A protein surface that mixes lysines and carboxylates with a few nonpolar side chains and exposed backbone poses a problem of compensation. Every polar group that a binder covers gives up water and needs a partner in return, while flexible side chains offer little fixed shape to grip. The competence protein ComEA from Piscirickettsiaceae presents such a surface, built from helices and the loops between them. The binder here is an antibody Fv, altered one substitution at a time. All structures and binding effects described are calculated, and none has been measured.

The target sequence, which may be one domain of the protein, is: MSLVTLLSLVSFSSFAGSVNVNTASVEDIASSLSGIGPSKAQAIYDYCRANKCKKAEDLLAIKGIGEKTLEKIKGDLIFSAKK

The starting design is: VH: EVQLVESGGGLVQPGGSLRLSCAASGFTFGNAWFHWVRQAPGKGLEWIGEILPILDLTNVHEKFKDRFTISVDKAKNSAYLQMNSLRAEDTAVYYCTRLYFDDEEDAITEVWGQGTLVTVSS VL: DIQLTQSPSSLSASVGDRVTITCRASESISGSYGNFFQWYQQKPGKAPKLLIYAASSLQSGVPSRFSGSGSGTDFTLTISSLQPEDFATYYCQQYGDGTTFGQGTKLEIK

A model of the two together, with the target as the first chain:
């Protein structure tokens, strides 16, 4: 029980981890960004593939994504340099 | 409360230039989309272009790109439409509009100004 | 550009009638993120007024006799019981890929 609980916490932390919006799949964007459902994840994916995203504010160009959503997710966004 | 007021319309000769202003009040200017839309007498609505001030991101319809430019002055809380090489067919009422996504409420707030008339004739 | 074609271009109807206006897009508008599709009412000498956003969501302050439906390429505005104040021109709009307006539908009350 305790070991399973610790693994669950680690999984939760991994779930809330960072995602590269320029290279990740729609599914990974949705699972990595709290409060981003499939539709918003698809919009982020499409926009960043067409217009390489460089900073969190670039996502405001996606109609339907506003300042409140951006504040929730900006700490989890990666834009360049995977390793 | 959001309000938009267009100004700068008037009579101009063909080949002339005119700058329209859209003064905004009652909101943070930088995080909403602004559009310019025109309507010729007796005709439908025609989209000219848009700007997102926080990114200085401008999209102008291909029909107008060569003659019309959209810009902002954040200090004056205003958007502008610069129109050059004006023609008779540019005679229209020009509207600015603001589109804001309230993504906590899953709602759209949209405001239109009352329009400013531009008449292009000799 | 996505082109929007409204039908009919004009119509006359009586108070109490059910009125339907259609808008057809040259390409699908819905798909990855909601329907970026709106309906407007414009009365002579006035700026357009938003009636319906997201294809089917009623704007605040708009009477419930107005409703919108559709997705993909086919969209409909319905007025369930026409009132005298509904005399106006109606426009559809998409903003999913650029922004386009339909050519308008003029509604006259008999």
């Amino acid at each position: 029980m305790s070991l399973v609980t610790l693994l669950s916490l680690v999984s939760f932390s991994s779930f809330a981890g960072s995602v590269n919006v320029n290279t990740a799949s729609v599914e990974d964007i949705a699972s990595s960004l709290s409060g981003i459902g499939p539709s918003k994840a698809q919009a982020i994916y499409d926009y960043c593939r067409a217009n390489k995203c460089k900073k969190a504010e670039d996502l405001l160009a996606i109609k339907g994504i506003g300042e409140k959503t951006l504040e929730k997710i900006k700490g989890d966004l990666i834009f360049s340099a995977k390793k | 409360e959001v309000q938009l007021v267009e100004s700068g319309g008037g009579l101009v000769q063909p080949g002339g230039s005119l700058r329209l202003s859209c003064a905004a009040s009652g909101f943070t200017f930088g995080n909403a989309w602004f559009h310019w839309v025109r309507q010729a007498p007796g005709k439908g609505l025609e989209w000219i272009g848009e700007i997102l001030p926080i990114l200085d991101l401008t999209n102008v319809h291909e029909k107008f790109k060569d003659r019309f430019t959209i810009s902002v002055d954040k200090a004056k809380n205003s958007a502008y439409l610069q129109m050059n090489s004006l023609r008779a067919e540019d005679t229209a009422v020009y509207y600015c509009t603001r589109l804001y996504f309230d993504d906590e409420e899953d709602a759209i707030t949209e405001v239109w100004g009352q329009g400013t008339l531009v008449t292009v004739s000799s | 550009d996505i082109q929007l074609t409204q039908s009919p271009s004009s119509l006359s109807a009586s108070v109490g009638d059910r009125v339907t206006i259609t808008c057809r897009a040259s390409e699908s508008i819905s798909g990855s993120y909601g329907n970026f599709f709106q309906w407007y009412q414009q009365k002579p000498g006035k700026a357009p007024k938003l009636l319906i956003y997201a294809a089917s969501s009623l704007q605040s302050g708009v009477p419930s006799r107005f409703s919108g439906s559709g997705s993909g390429t086919d969209f409909t505005l319905t007025i369930s019981s026409l009132q005298p104040e509904d005399f106006a021109t109606y426009y559809c709009q998409q903003y999913g890929d650029g922004t386009t307006f339909g050519q308008g539908t003029k509604l006259e009350i008999k």

Binder residues carry the prefix H: for the heavy chain or L: for the light chain, and target residues have no prefix. Numbering runs sequentially along each chain and follows no antibody convention. Each trial is compared with the current lead, which is initially the starting design.

The first trial is L:Tyr95Trp in CDR-L3, where the tyrosine only grazes Lys63. Predicted binding is essentially unchanged, and the starting design remains the lead. The tryptophan does pack against Lys63, as a broad ring can against the methylenes of a lysine, but the added contact brings no evident benefit.

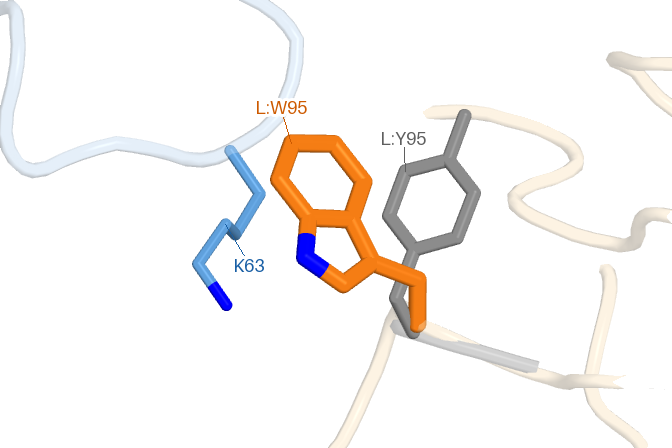
L:Tyr95Trp near Lys63, with the old binder laid onto the new pose, the old side chain in gray, the new one in orange and the target in blue. Throughout, dashed lines are the polar contacts of just the one model drawn; the discussion ignores those that don't recur across predictions.

H:Leu52Arg replaces a CDR-H2 leucine that rests on Leu60 and Ala61 in a target helix. The substitution is expected to reduce affinity and is set aside. The variant has no reliable modelled pose, so its contacts cannot be described. A charged guanidinium group is plausibly a poor replacement for hydrocarbon against these nonpolar residues.

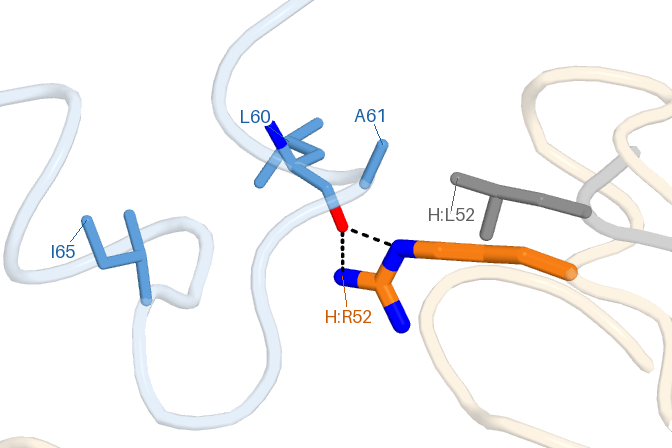
H:Leu52Arg with target residues Leu60, Ala61 and Ile65.

In CDR-L1, L:Tyr33Asn exchanges a ring that lies across Ser39, Lys40, Ala43 and Gly64 and hydrogen bonds to the Gly64 backbone. Predicted binding stays about level, and the lead is kept. Asparagine retains only the packing on Lys40. The tyrosine's wide footprint therefore seems to be worth less than its extent suggests.

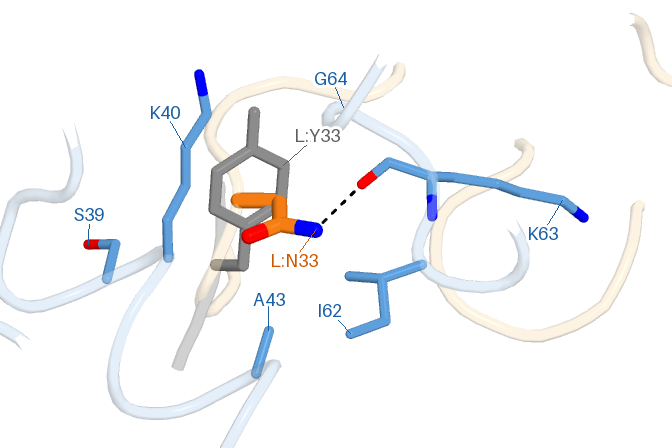
L:Tyr33Asn with target residues including Ser39, Lys40, Ala43 and Gly64.

H:Glu50Arg reverses the charge of a CDR-H2 residue that forms a salt bridge with Lys63. The result is a large predicted loss, and the glutamate stays. No dependable pose emerges for the variant. The likely cause is that the lysine loses its counterion and meets a bulky cation in its place.

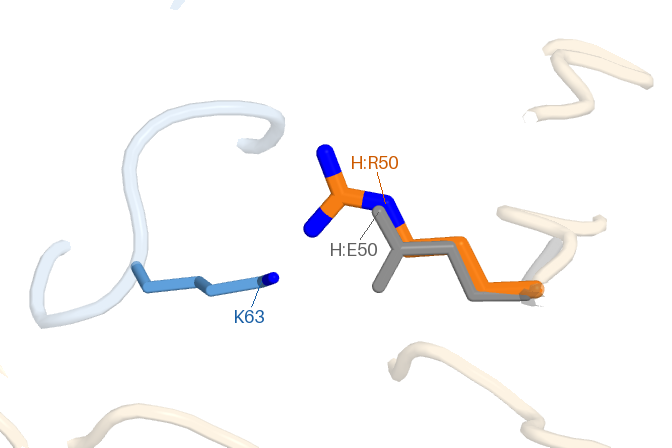
H:Glu50Arg near Lys63, with the variant laid onto the earlier design's pose.

H:Leu52Gln puts a neutral amide in place of the leucine that packs on Leu60 and Ala61. This is predicted to weaken binding and is not adopted. The glutamine makes only a glancing contact with Leu60. Nearby, H:Leu55 trades its contact with Asp58 for one with Leu60, and H:Asn31 gains packing on Glu67. Since glutamine is uncharged, the loss of nonpolar packing is a better common explanation for this result and the arginine result than charge alone.

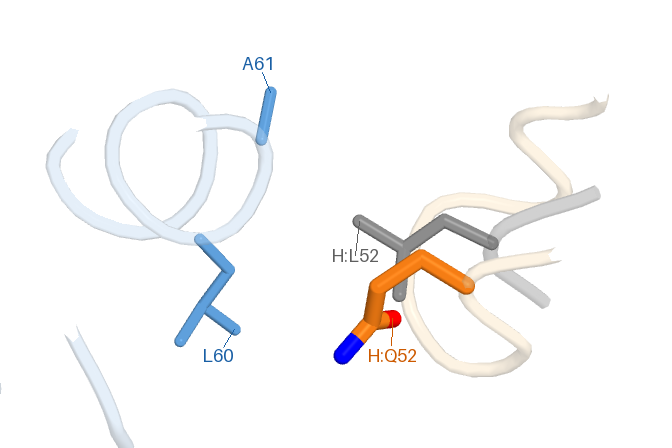
H:Leu52Gln with target residues Leu60 and Ala61.

H:Leu52Lys offers the same Leu60 and Ala61 patch a flexible chain ending in an amine. Predicted binding is reduced, so the leucine is retained. The pose is too uncertain to assign contacts. Arginine, glutamine and lysine all bring a polar end group to this position, and the patch probably offers nothing to repay its desolvation.

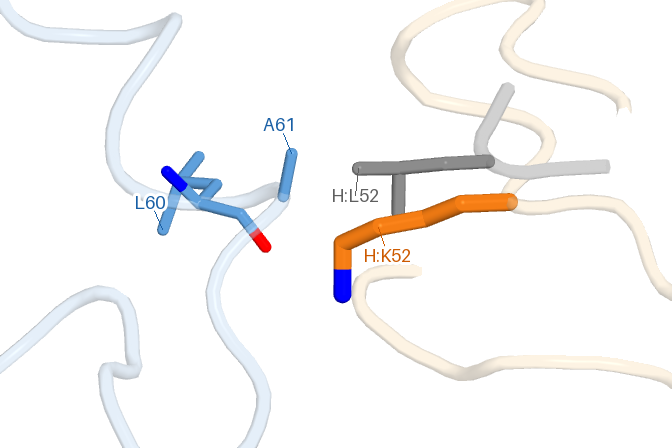
H:Leu52Lys with target residues Leu60 and Ala61.

L:Ser32Gly removes a CDR-L1 side chain at a position that touches Gln42 and hydrogen bonds to Asp46. There is no appreciable change in predicted binding, and the lead stands. Glycine merely brushes Ser39 and Ala43. A hydrogen bond at the rim of an interface often contributes little because water can replace it, which may be the case here.

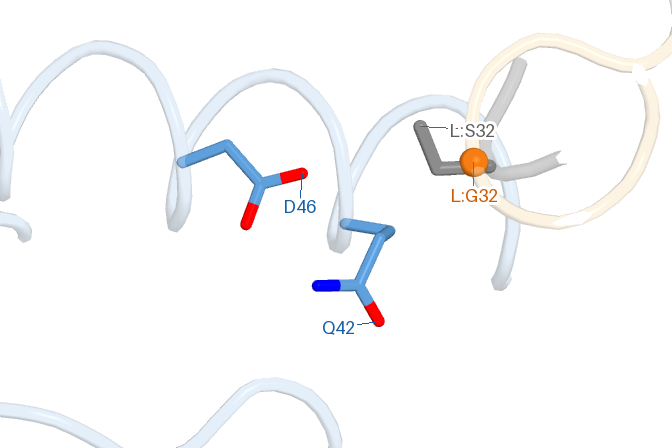
L:Ser32Gly with target residues Gln42 and Asp46.

L:Gly98Thr adds a β-branched side chain at a CDR-L3 position with no persistent target contact. Predicted binding is improved, and this variant becomes the current lead. The threonine does not engage the target either, but new hydrogen bonds appear elsewhere: the L:Gly34 backbone pairs with the Lys63 backbone, and the L:Gly96 backbone also bonds to Lys63. Threonine permits fewer backbone conformations than glycine, so it may settle the light-chain loops into a shape that suits this lysine.

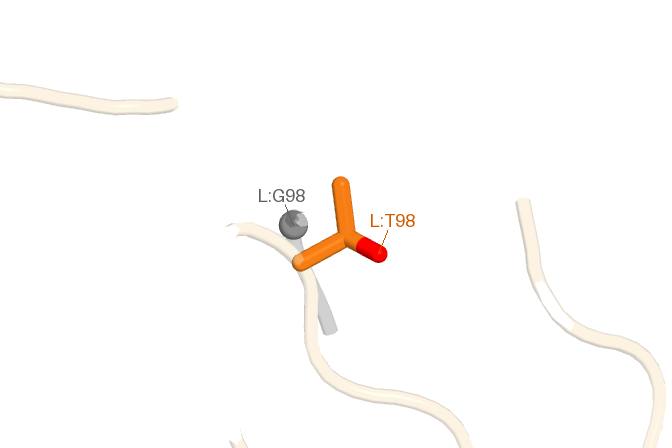
L:Gly98Thr, with no target residue close enough to be drawn.

On this new background, H:Glu105Tyr replaces a CDR-H3 glutamate that has no steady partner on the target. Predicted affinity is about the same, and the substitution is not carried forward. The tyrosine also finds no lasting contact, which suggests that neither a charge nor a ring matters much here.

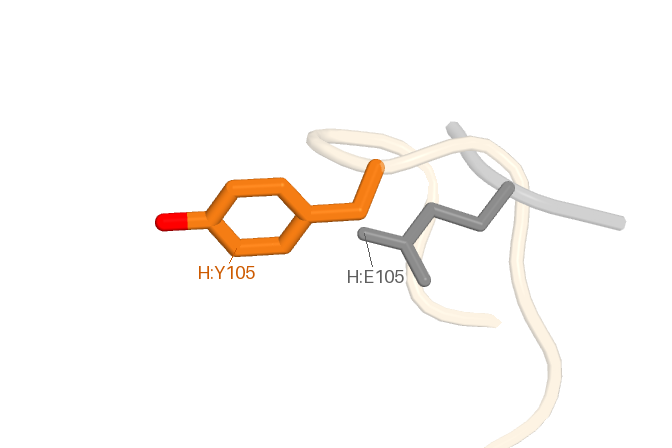
H:Glu105Tyr, with no target residue near enough to be shown.

H:Thr109Glu introduces an acid further along CDR-H3, where the threonine makes no sustained contact with the target. Predicted binding is unchanged, as is the lead. The glutamate stays unengaged, and the backbone hydrogen bond between L:Gly34 and Lys63 disappears. Extra negative charge seems to be of little use without a lysine to pair with.

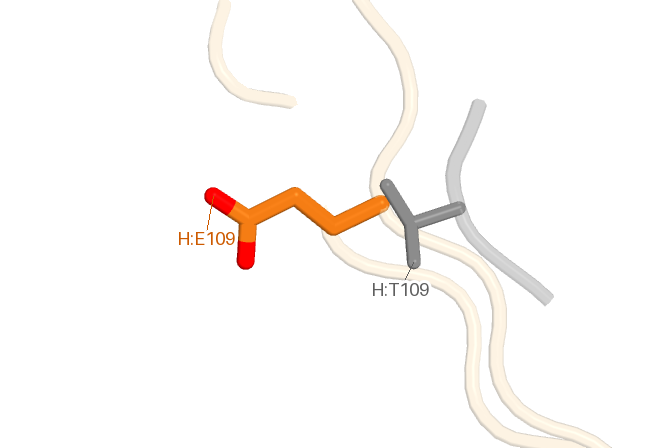
H:Thr109Glu, with no target residue within drawing range.

L:Gly96Ser alters the CDR-L3 glycine whose backbone hydrogen bonds to Lys63. Neither a clear gain nor a clear loss is predicted, and glycine is kept. The serine has no stable target contact, and the L:Gly34 bond is lost as well. Both bonds that arrived with L:Gly98Thr can thus go at little apparent cost, so they are unlikely to be the whole reason for that earlier predicted gain.

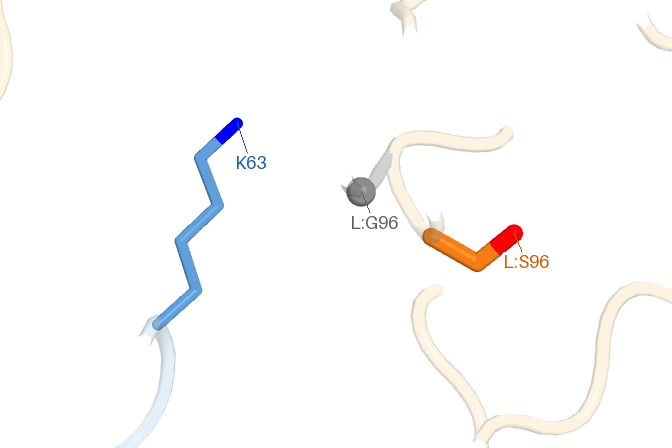
L:Gly96Ser with target residue Lys63.

In CDR-H1, H:Trp33Arg replaces an indole that packs against Ala61 and Lys63. The substitution is predicted to diminish binding and is dropped. Arginine hydrogen bonds to the backbone of Leu60 and Ala61 and still packs on Lys63, but it brings its positive charge close to that lysine. The L:Gly34 bond is also absent. Repulsion and the loss of a flat aromatic face probably outweigh the new hydrogen bonds.

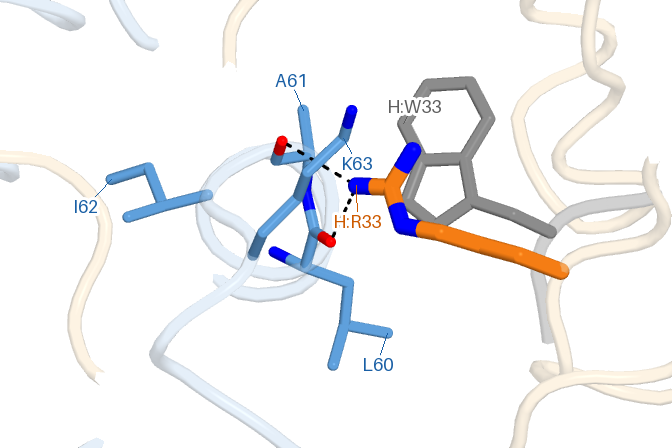
H:Trp33Arg with target residues Leu60, Ala61, Ile62 and Lys63.

H:Phe101Tyr adds a hydroxyl to the CDR-H3 ring that lies on Gly64 in the current lead. Predicted binding holds steady, and phenylalanine remains. Tyrosine packs on Gly64 in the same way, while the L:Gly34 bond again lapses. A glycine leaves its backbone open to a flat ring, and either ring appears to serve.

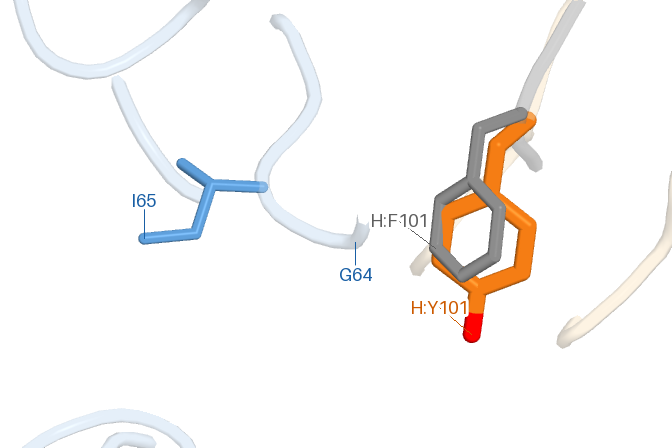
H:Phe101Tyr with target residues Gly64 and Ile65.

L:Tyr33Asp places a carboxylate where the tyrosine, in the current lead, packs on Lys40 and Gly64. A loss of affinity is predicted, and the tyrosine is retained. Aspartate makes no steady contact, even with Lys40, and the L:Gly34 bond is missing. Asparagine, of similar size, is tolerated in the starting design, where it keeps its hold on Lys40. The cost may therefore lie in losing all packing and leaving a charge unpaired, although the different backgrounds limit the comparison.

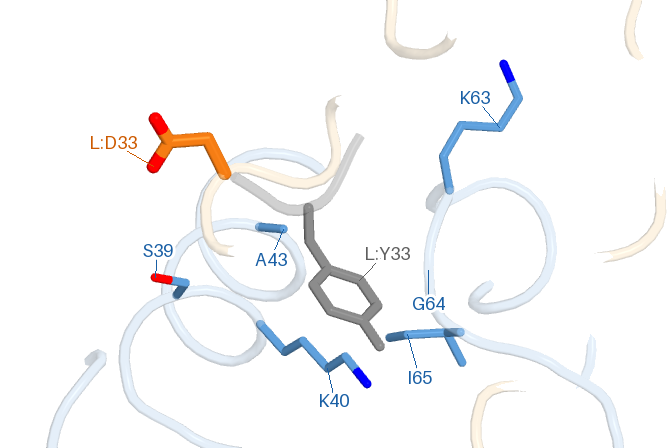
L:Tyr33Asp with target residues including Ser39, Lys40, Lys63 and Gly64.

L:Tyr95Ile puts a branched aliphatic side chain in place of the CDR-L3 tyrosine, which in the current lead packs on Lys63. This is expected to enhance affinity, and the variant takes over as lead with L:Gly98Thr retained. Isoleucine also packs on Lys63, so the contacts do not explain the difference. Given the neutral result for tryptophan in the starting design, a compact shape may suit this space better than a ring.

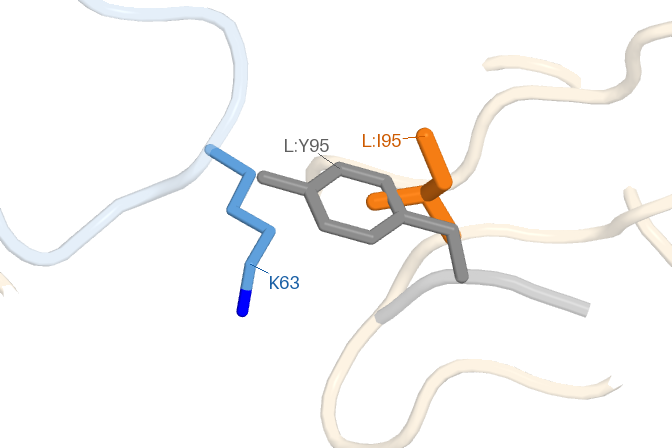
L:Tyr95Ile with target residue Lys63.

H:Thr109Glu is now tried on the lead carrying L:Tyr95Ile + L:Gly98Thr, in which the threonine still has no regular target contact. Once more, predicted binding is effectively unchanged and the substitution is left out. The glutamate finds no partner, consistent with a position that plays little part in recognition on either background.

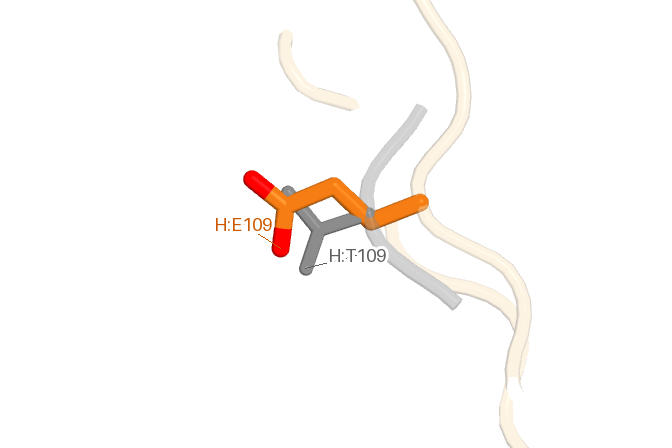
H:Thr109Glu in the design carrying L:Tyr95Ile + L:Gly98Thr, with no target residue close enough to be drawn.

H:Ala107Ile enlarges a CDR-H3 residue that has no enduring contact with the target. The substitution is predicted to strengthen binding and joins the lead. The isoleucine itself stays clear of the target, but H:Asp103 gains packing on Lys40. The larger side chain may brace CDR-H3 so that its acidic segment sits better against the target.

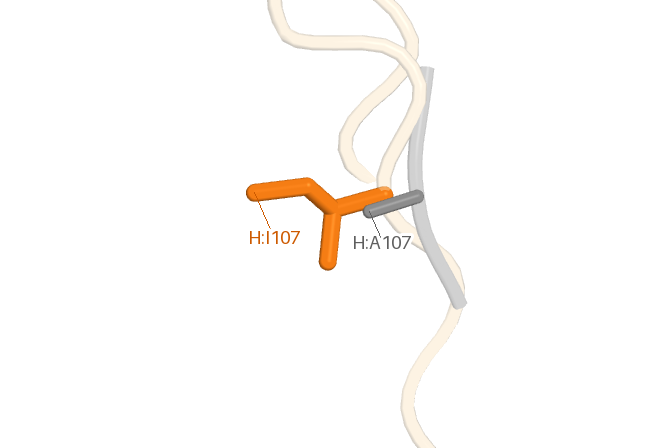
H:Ala107Ile, with no target residue near enough to appear.

The best design overall is H:Ala107Ile + L:Tyr95Ile + L:Gly98Thr, which shows a large predicted gain over the starting design and has a confidently modelled interface.

Its sequence is: VH: EVQLVESGGGLVQPGGSLRLSCAASGFTFGNAWFHWVRQAPGKGLEWIGEILPILDLTNVHEKFKDRFTISVDKAKNSAYLQMNSLRAEDTAVYYCTRLYFDDEEDIITEVWGQGTLVTVSS VL: DIQLTQSPSSLSASVGDRVTITCRASESISGSYGNFFQWYQQKPGKAPKLLIYAASSLQSGVPSRFSGSGSGTDFTLTISSLQPEDFATYYCQQIGDTTTFGQGTKLEIK

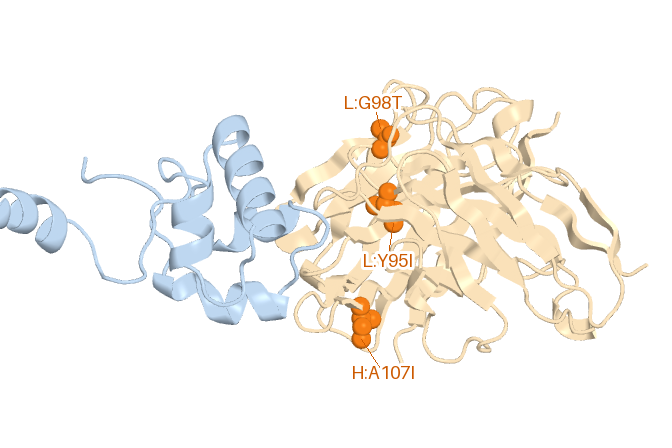
The whole final complex, with the target in pale blue, the binder in pale orange and the side chains that differ from the start as orange spheres.

The predictions favor a binder organized around Lys63. This lysine takes a salt bridge from H:Glu50, packing from H:Trp33, H:Phe101, L:Phe36 and L:Ile95, and hydrogen bonds from the backbones of L:Gly34 and L:Gly96. It appears to want an acid at H:50 and nonpolar surfaces around it, with an aromatic residue at H:33 and isoleucine preferred to tyrosine at L:95. Beside it, Leu60 and Ala61 call for hydrocarbon, above all at H:52, supported by H:Ile54 and H:Leu57. Gly64 accepts either phenylalanine or tyrosine at H:101, and L:33 is best kept uncharged and able to pack on Lys40.

In the final model, the other lysines meet the acids of CDR-H3: H:Asp102 pairs with Lys68, H:Asp103 with Lys40 and H:Glu104 with Lys72. H:Asp103 also hydrogen bonds to Thr69 and the Gly66 backbone, while H:Asn31 and H:Tyr100 bond to Glu67. None of these binder residues is varied, so their individual worth is untested. Away from direct contact, the predictions favor β-branched residues at L:98 and H:107, probably for their effect on loop shape. They argue against positive charge beside Lys63, polar side chains on the Leu60 patch and aspartate at L:33, and they show no benefit from an added acid that has no partner.